Shaping a minibinder against an SRPBCC domain-containing protein

A phenylalanine sits in a loop of the target, just after a proline, a glutamate and a glycine, offering a binder an aromatic surface beside a negative charge. The target is an SRPBCC domain-containing protein from the Bacteroidota/Chlorobiota group, and the binder is a helical miniprotein of 93 residues. All structures and binding effects described here are computed, not measured in a laboratory.

Target sequence: MKQKNISKDRVLEMTEVFNTTPERLFKAWTNEKDFAAWYGPEGFEVTYCKLDVRVGGHWRAGISTGDGEEYWMEGKYIEIIEGEKLVFTFNDGSENKNPDLDTIVIITFSKSGNQTIMNFNQSVFPAVRDRDSHYGGWASAFECLREHVEN

Starting binder sequence: SVEDKIQEVIDRLAKRDDEDSKKRAEELRVGLEELKKAPTSLEVFLSAFKIVRALRLVEKLGLFADEEDIELIKEVAQILKKMIINIMFYNNN

Predicted complex (target, then binder):
Amino acid sequence: MKQKNISKDRVLEMTEVFNTTPERLFKAWTNEKDFAAWYGPEGFEVTYCKLDVRVGGHWRAGISTGDGEEYWMEGKYIEIIEGEKLVFTFNDGSENKNPDLDTIVIITFSKSGNQTIMNFNQSVFPAVRDRDSHYGGWASAFECLREHVEN
Amino acid sequence: SVEDKIQEVIDRLAKRDDEDSKKRAEELRVGLEELKKAPTSLEVFLSAFKIVRALRLVEKLGLFADEEDIELIKEVAQILKKMIINIMFYNNN
């Protein structure tokens, strides 16, 4: 019998279509220079990016509004299937960490003609408010990702 | 207020004849109306990102040359980005 274990209002699911290949899109998530070029909401600056892209490897990224104050996220890679799937933890990377922000991101990439469908899942958020704020952040960031990988 | 400053950017863009300025002005107008009506933090988020994106495009396309206009855009964008950060990282209540 399957366990009922996740409130759907604390799970973020997004589906995006990109005019690029699965390989290019996967590279944008896993190549340090690429990731640093698009990560974060529109108008934000990536001030630090380190990706150790291997199972058990750590990642850390910092963003800024441009005023010198940095906002941190970090995690580790759980599963990596080149061009198909990426799974990693996504946690607060700040000095005074919020231990309740302890989420897992699951991304799949599938070819659809000349386009790629990216399925993005992040769960379980400590509250609906956190899911909603991350939706806003990712919605903006994925516009930057689209701009980065198309053309 | 940030809303008044956004309206000022819209007004300055609306005085220009080129299609990019008209398009950005309309994007800002829609975003401003959504921001004014936003009943939740999520809707504030989404409207603010829409406005920041439009402002970034104004800068990227070089639609304003005057230093005063450029400074207004930077000021508005910074205020909105700080609102976004506050909700993302410090809104624990």

That phenylalanine, F44, and the target's Y71 meet helix 4 of the binder, while helix 3 runs from the target's D132 and Y135 to its P41 and E42. Mutations always refer to the binder. Each design is made from, and compared with, the template, meaning the best design so far.

The first design combines L42→F, R53→D, K60→R and K82→E. L42 rests on target D132 and Y135, R53 pairs with target E42, K82 pairs with target D67 and E69, and K60 has no stable partner. Predicted affinity decreases, and no reliable pose emerges. The two charge reversals plausibly repel the target's carboxylates.

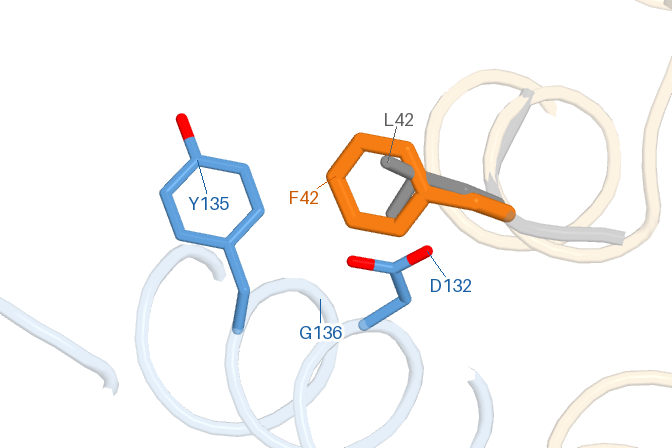
L42→F, overlaid on the earlier pose, with the old side chain gray, the new one orange and target D132, Y135 and G136 blue. Here and below, any dashes link polar atoms that lie close in one sampled model; only those that persist from model to model count as bonds in the text.

N92→I alters a tail residue that only grazes target R129. The mutation is predicted to be harmless but no real help, so the template stays. The isoleucine finds no lasting contact, suggesting that little is at stake in this exchange.

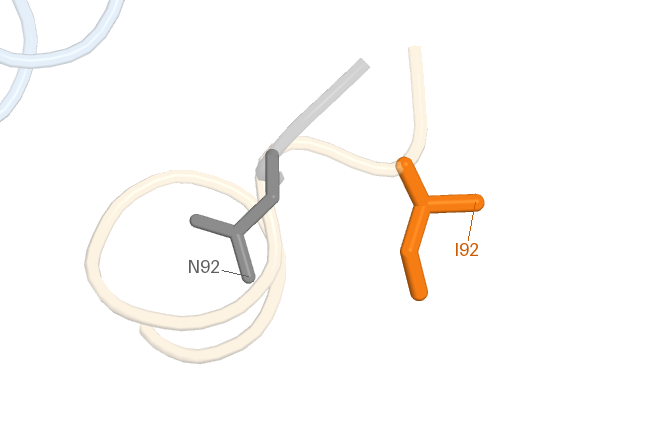
N92→I, with the old binder overlaid on the new pose and no target residue near enough to draw.

K60→E, I84→V, M88→P and N91→H come together. K60 makes no steady contact, while the other three touch target F44, P41 and R129, respectively. This design is predicted to bind worse and cannot be placed with confidence. Proline may distort helix 4, although its effect is not isolated.

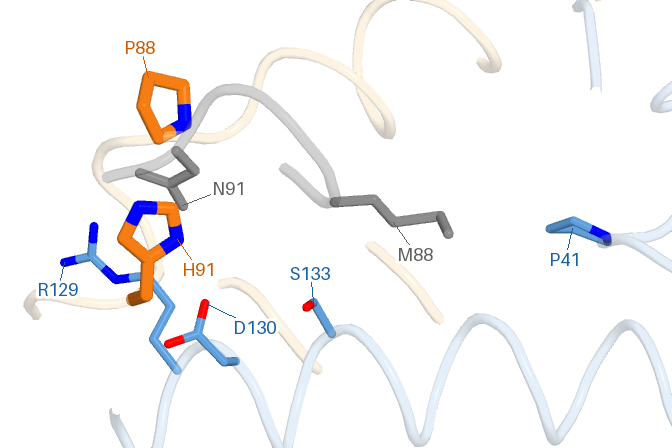
N91→H and M88→P, overlaid on the earlier pose, with target P41, R129, D130 and S133.

K82→F replaces the lysine that forms salt bridges with target D67 and E69 and a hydrogen bond with target Y71. The change is predicted to diminish binding. The pose becomes uncertain, perhaps because a nonpolar ring suits this acidic patch poorly.

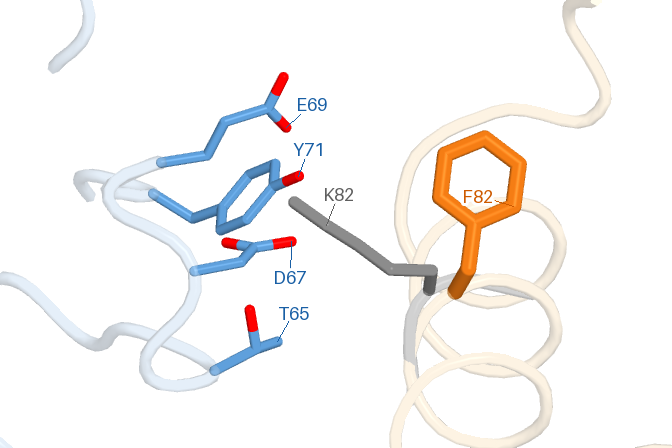
K82→F beside target T65, D67, E69 and Y71.

K81→L and I85→V both alter helix 4. K81 lies against target G43, F44 and T65, hydrogen bonding to the backbone of G43 and T65, and I85 touches target F44 and Y71. Predicted affinity increases, and this design becomes the template. Both new residues keep those packing partners, and binder V52 now reaches target E42. The hydrogen bonds from binder positions 78 and 81 disappear, as do K82's salt bridges. A closer nonpolar fit may outweigh these losses, but neither mutation can be credited alone.

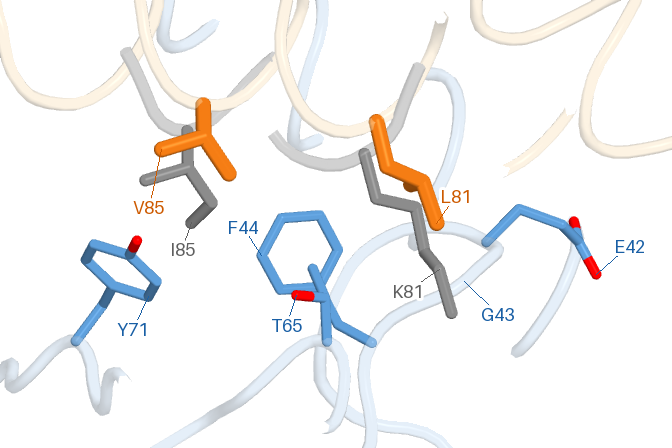
K81→L and I85→V with target G43, F44, T65 and Y71.

F89→K exchanges a ring that now lies against target F44 and Y71. Predicted affinity decreases sharply, leaving no dependable model of the complex. These aromatic residues probably need a hydrophobic partner, and a lysine's charge would be costly to bury between them.

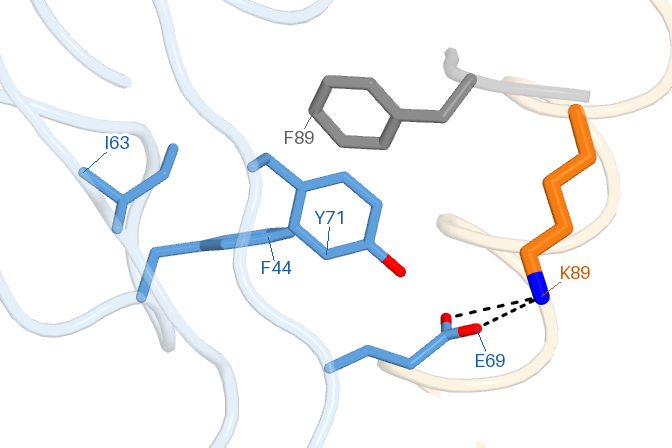
F89→K among target F44, I63, E69 and Y71.

F45→M changes the helix 3 residue facing target S133 and G136. It is predicted to boost binding greatly and is carried forward. Methionine touches the same residues, so the contacts alone do not explain the gain. Its flexible chain may fit the target helix more comfortably than a rigid ring.

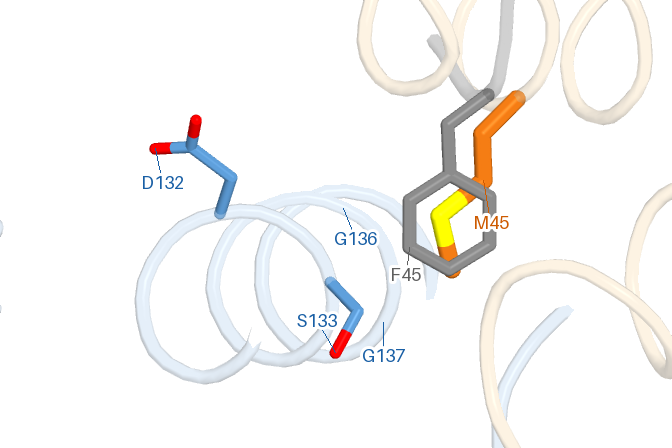
F45→M against target D132, S133, G136 and G137.

The next design carries G31→A, F49→I, R53→K and L81→K. G31 has no regular target partner, F49 spans target P41, E42, G136 and S140, R53 pairs with target E42 and E147, and L81 touches target G43 and T65. Together they are predicted to be harmful. K81 regains its hydrogen bonds, but I49 reaches only S140 and K53 keeps only the E147 salt bridge. Losing the broad ring at position 49 is one likely cause.

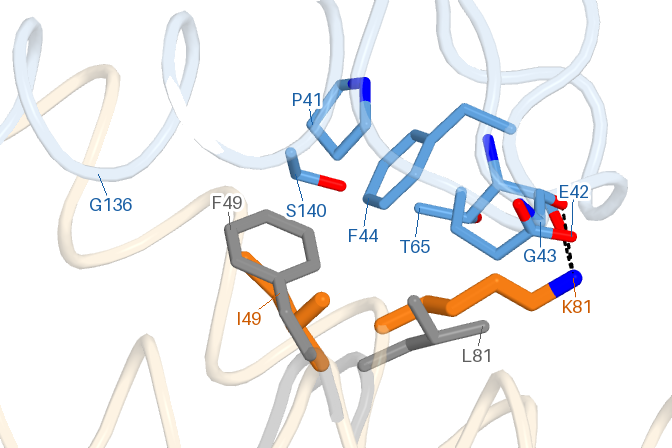
F49→I and L81→K with target P41, E42, G43, T65, G136 and S140.

L81→Y and I84→T replace a leucine on target G43 and T65 and an isoleucine on target F44. The pair is predicted to bind much worse. Tyrosine keeps the leucine's partners, whereas threonine hardly reaches F44, which points to lost hydrophobic packing at position 84 without clearing the tyrosine.

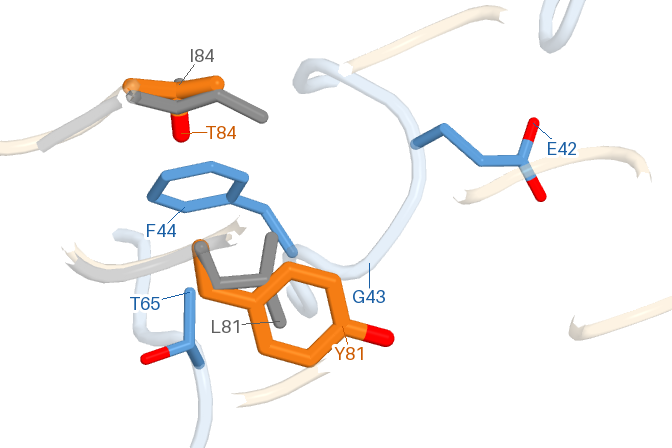
L81→Y and I84→T beside target E42, G43, F44 and T65.

Another design joins F49→K, R53→S, V85→I and N91→G. F49 covers the patch around target P41 and G136, R53 bridges target E42 and E147, V85 meets target F44 and Y71, and N91 skims the surface near target R129. A large decrease in predicted affinity follows, with no trustworthy pose. Stripping helix 3 of both a ring and salt bridges is a plausible reason.

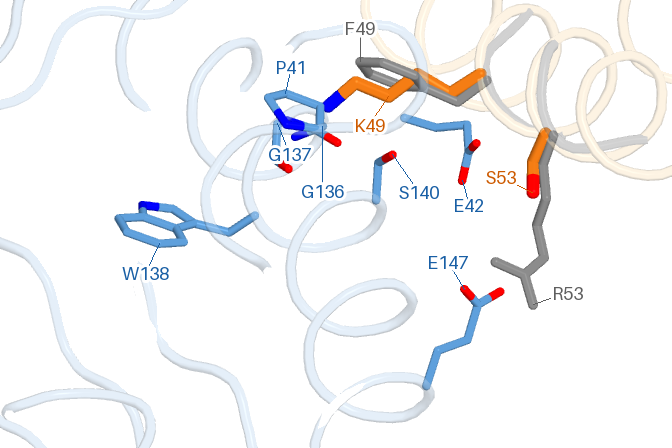
F49→K and R53→S, overlaid on the earlier pose, with target P41, E42, G136, S140 and E147.

R53→K and I84→F change the arginine between target E42 and E147 and the isoleucine on target F44. They are predicted to diminish binding. Lysine again forms a salt bridge only with E147. F84 reaches target P41, F44 and G137, but binder M88 loses P41 and binder F89 loses F44, so the larger ring may displace its neighbours.

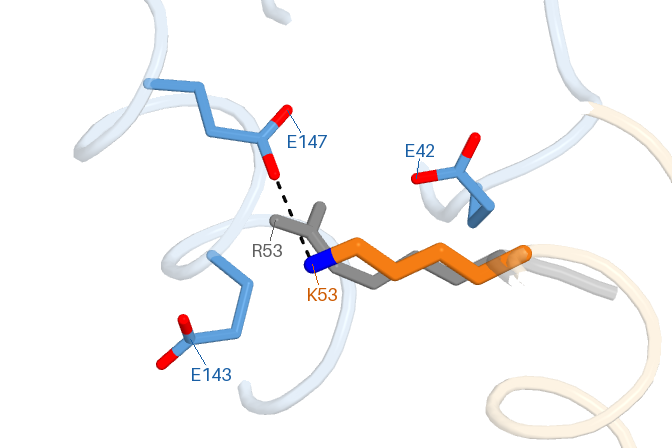
R53→K with target E42, E143 and E147.

M45→H and L81→K act on the methionine at target S133 and G136 and the leucine at target G43 and T65. Predicted affinity decreases steeply. Histidine keeps the same partners and lysine recovers its hydrogen bonds to the target backbone, yet binder F49 and V52 lose target E42, and R53 loses its salt bridge to target E147. A rigid, polar ring at position 45 may unsettle helix 3.

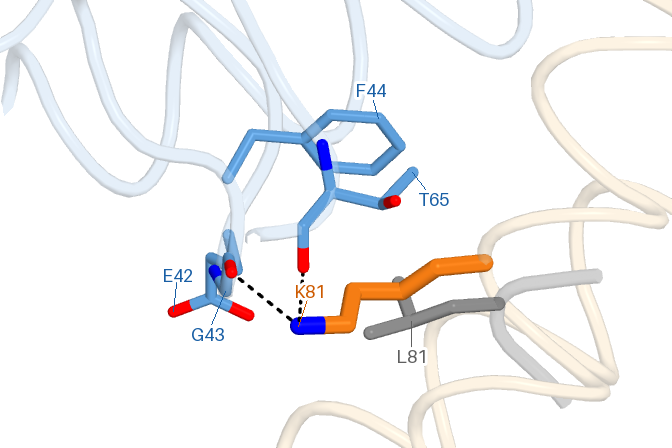
L81→K beside target E42, G43, F44 and T65.

F49→Y, I87→V, F89→S and Y90→I are tried together. F49 covers the patch around target P41 and F89 meets target F44 and Y71, while I87 and Y90 only brush target S133 and Y71, respectively. The set is predicted to be very harmful, and its placement is unresolved. Losing the F89 ring is a reasonable suspect, given F89→K.

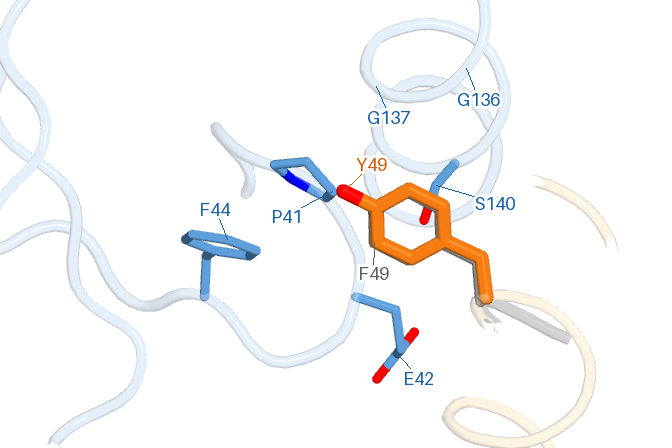
F49→Y among target P41, E42, F44, G136 and S140.

A48→I, V52→L, L81→K and N91→G span both interface helices and the tail. A48 has no steady contact, V52 touches target E42, L81 touches target G43 and T65, and N91 grazes target R129, D130 and S133. This design is predicted to bind better and becomes the template. L52 and K81 keep those partners, I48 stays unengaged, and G91 makes a backbone hydrogen bond with R129, although binder R53 loses its E42 salt bridge. Glycine's flexibility or leucine's reach may help. Since L81→K also appears in poorer designs, its own effect is unclear.

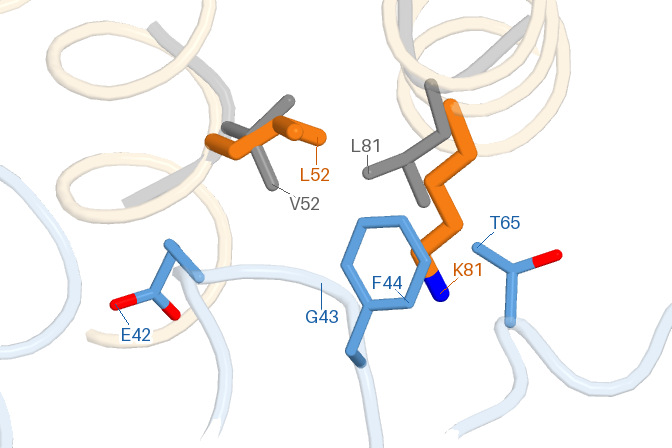
L81→K and V52→L with target E42, G43, F44 and T65.

F49→M, L52→P, V85→F and N93→F follow. F49 and L52 share target E42, V85 sits on target F44 and Y71, and N93 hydrogen bonds to target R129. The combination is predicted to diminish binding severely and yields no convincing pose. Proline within helix 3, crowding at position 85 and the missing F49 ring could each contribute.

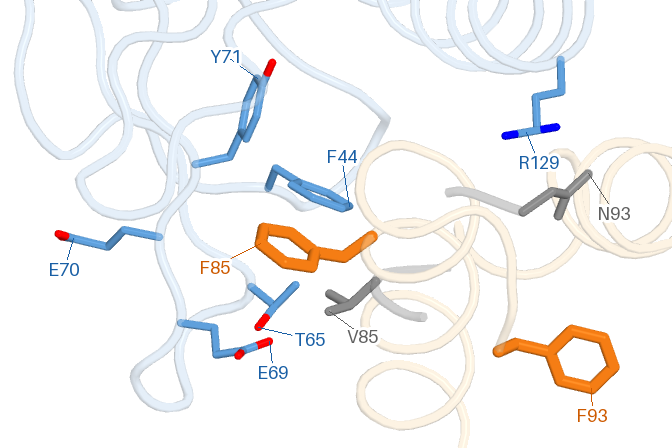
V85→F and N93→F with target F44, T65, Y71 and R129.

L42→F and N92→L replace a leucine on target D132 and Y135 and an unengaged asparagine. Predicted affinity decreases. Binder F42 keeps Y135 but trades D132 for target G136, and L92 just brushes target R129. The ring may fit this end of the site less well than leucine.

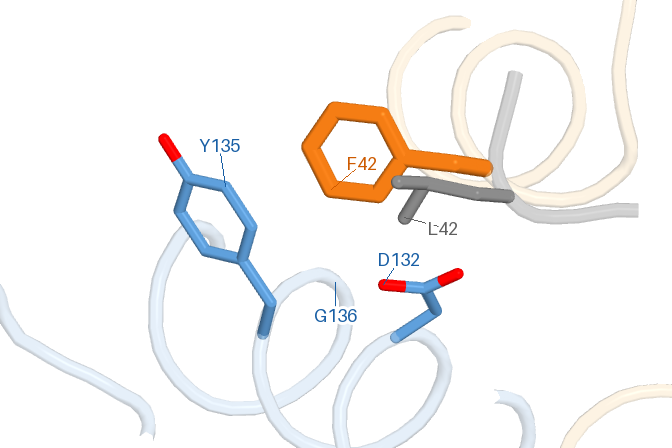
L42→F against target D132, Y135 and G136.

In the design with L52→F, K81→E, Y90→K and N92→W, the old residues touch target E42, target G43 and T65, target Y71, and nothing consistently, in that order. It is predicted to bind far worse. No clear pose is available, but glutamate at position 81 would probably be unwelcome near the target's backbone carbonyls and D67.

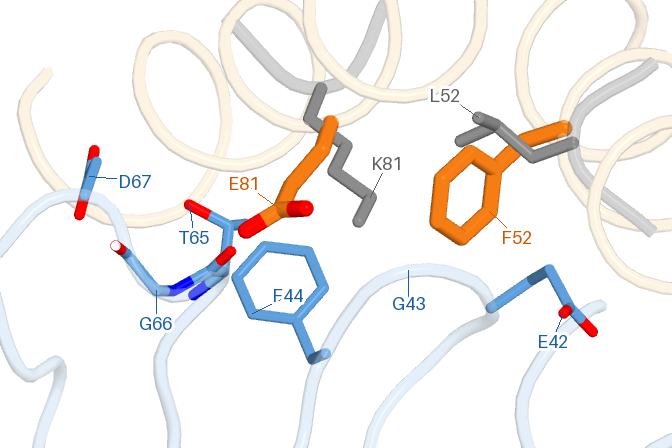
K81→E and L52→F, overlaid on the earlier pose, with target E42, G43, T65 and D67.

R56→T, V85→A, I87→V and N92→M make up another design. R56 pairs with target E42 and E147, V85 rests on target F44 and Y71, I87 skims target S133, and N92 has no fixed partner. These mutations are predicted to be strongly harmful. T56 offers only a hydrogen bond to E42, and although A85 keeps its partners, binder F89 loses F44. M92 finds target D92, S94 and L101, apparently too little to offset lost salt bridges and thinner packing.

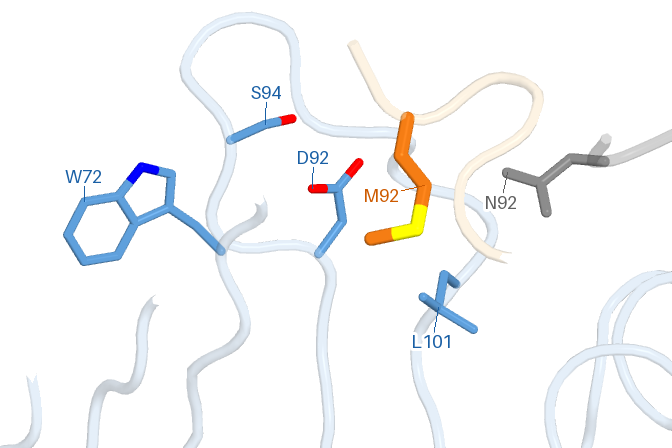
N92→M, with the old binder overlaid on the new pose, near target W72, D92, S94 and L101.

The best design overall carries F45→M, A48→I, V52→L, I85→V and N91→G, with position 81 back at lysine. It is predicted to bind far better than the starting binder, through a confidently modelled interface.

Final binder sequence: SVEDKIQEVIDRLAKRDDEDSKKRAEELRVGLEELKKAPTSLEVMLSIFKILRALRLVEKLGLFADEEDIELIKEVAQILKKMIVNIMFYGNN

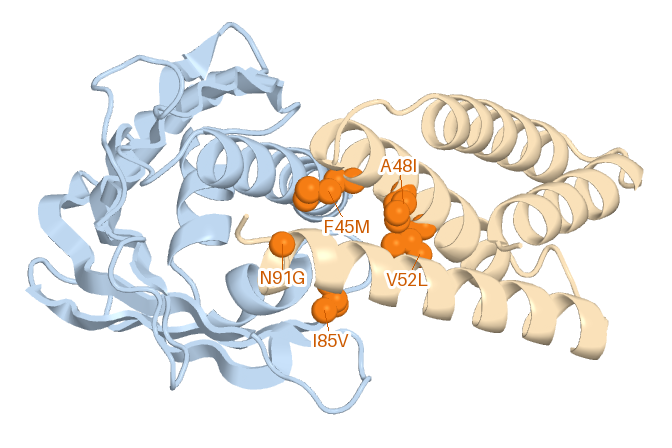
The final complex, with the target pale blue, the binder pale orange and side chains that differ from the start as orange spheres.

The predictions favor a hydrophobic cover over target F44 and Y71, supplied by binder I84, V85, M88, F89 and Y90, with the most direct evidence for F89. Along the target helix they favor flexible methionine at binder position 45, the only isolated gain, and, less certainly, leucine at 42 and phenylalanine at 49. Target E42 and E147 appear best served by binder arginines at 53 and 56, with L52 alongside. Position 81 accommodates lysine or leucine, and the tail can hydrogen bond to target R129 through G91 and N93.

The predictions disfavor lysine at binder position 89 and phenylalanine at 82. On the weaker evidence of combined mutations, they also argue against acidic residues facing the target's carboxylates, proline in the interface helices, and polar or bulky replacements for I84.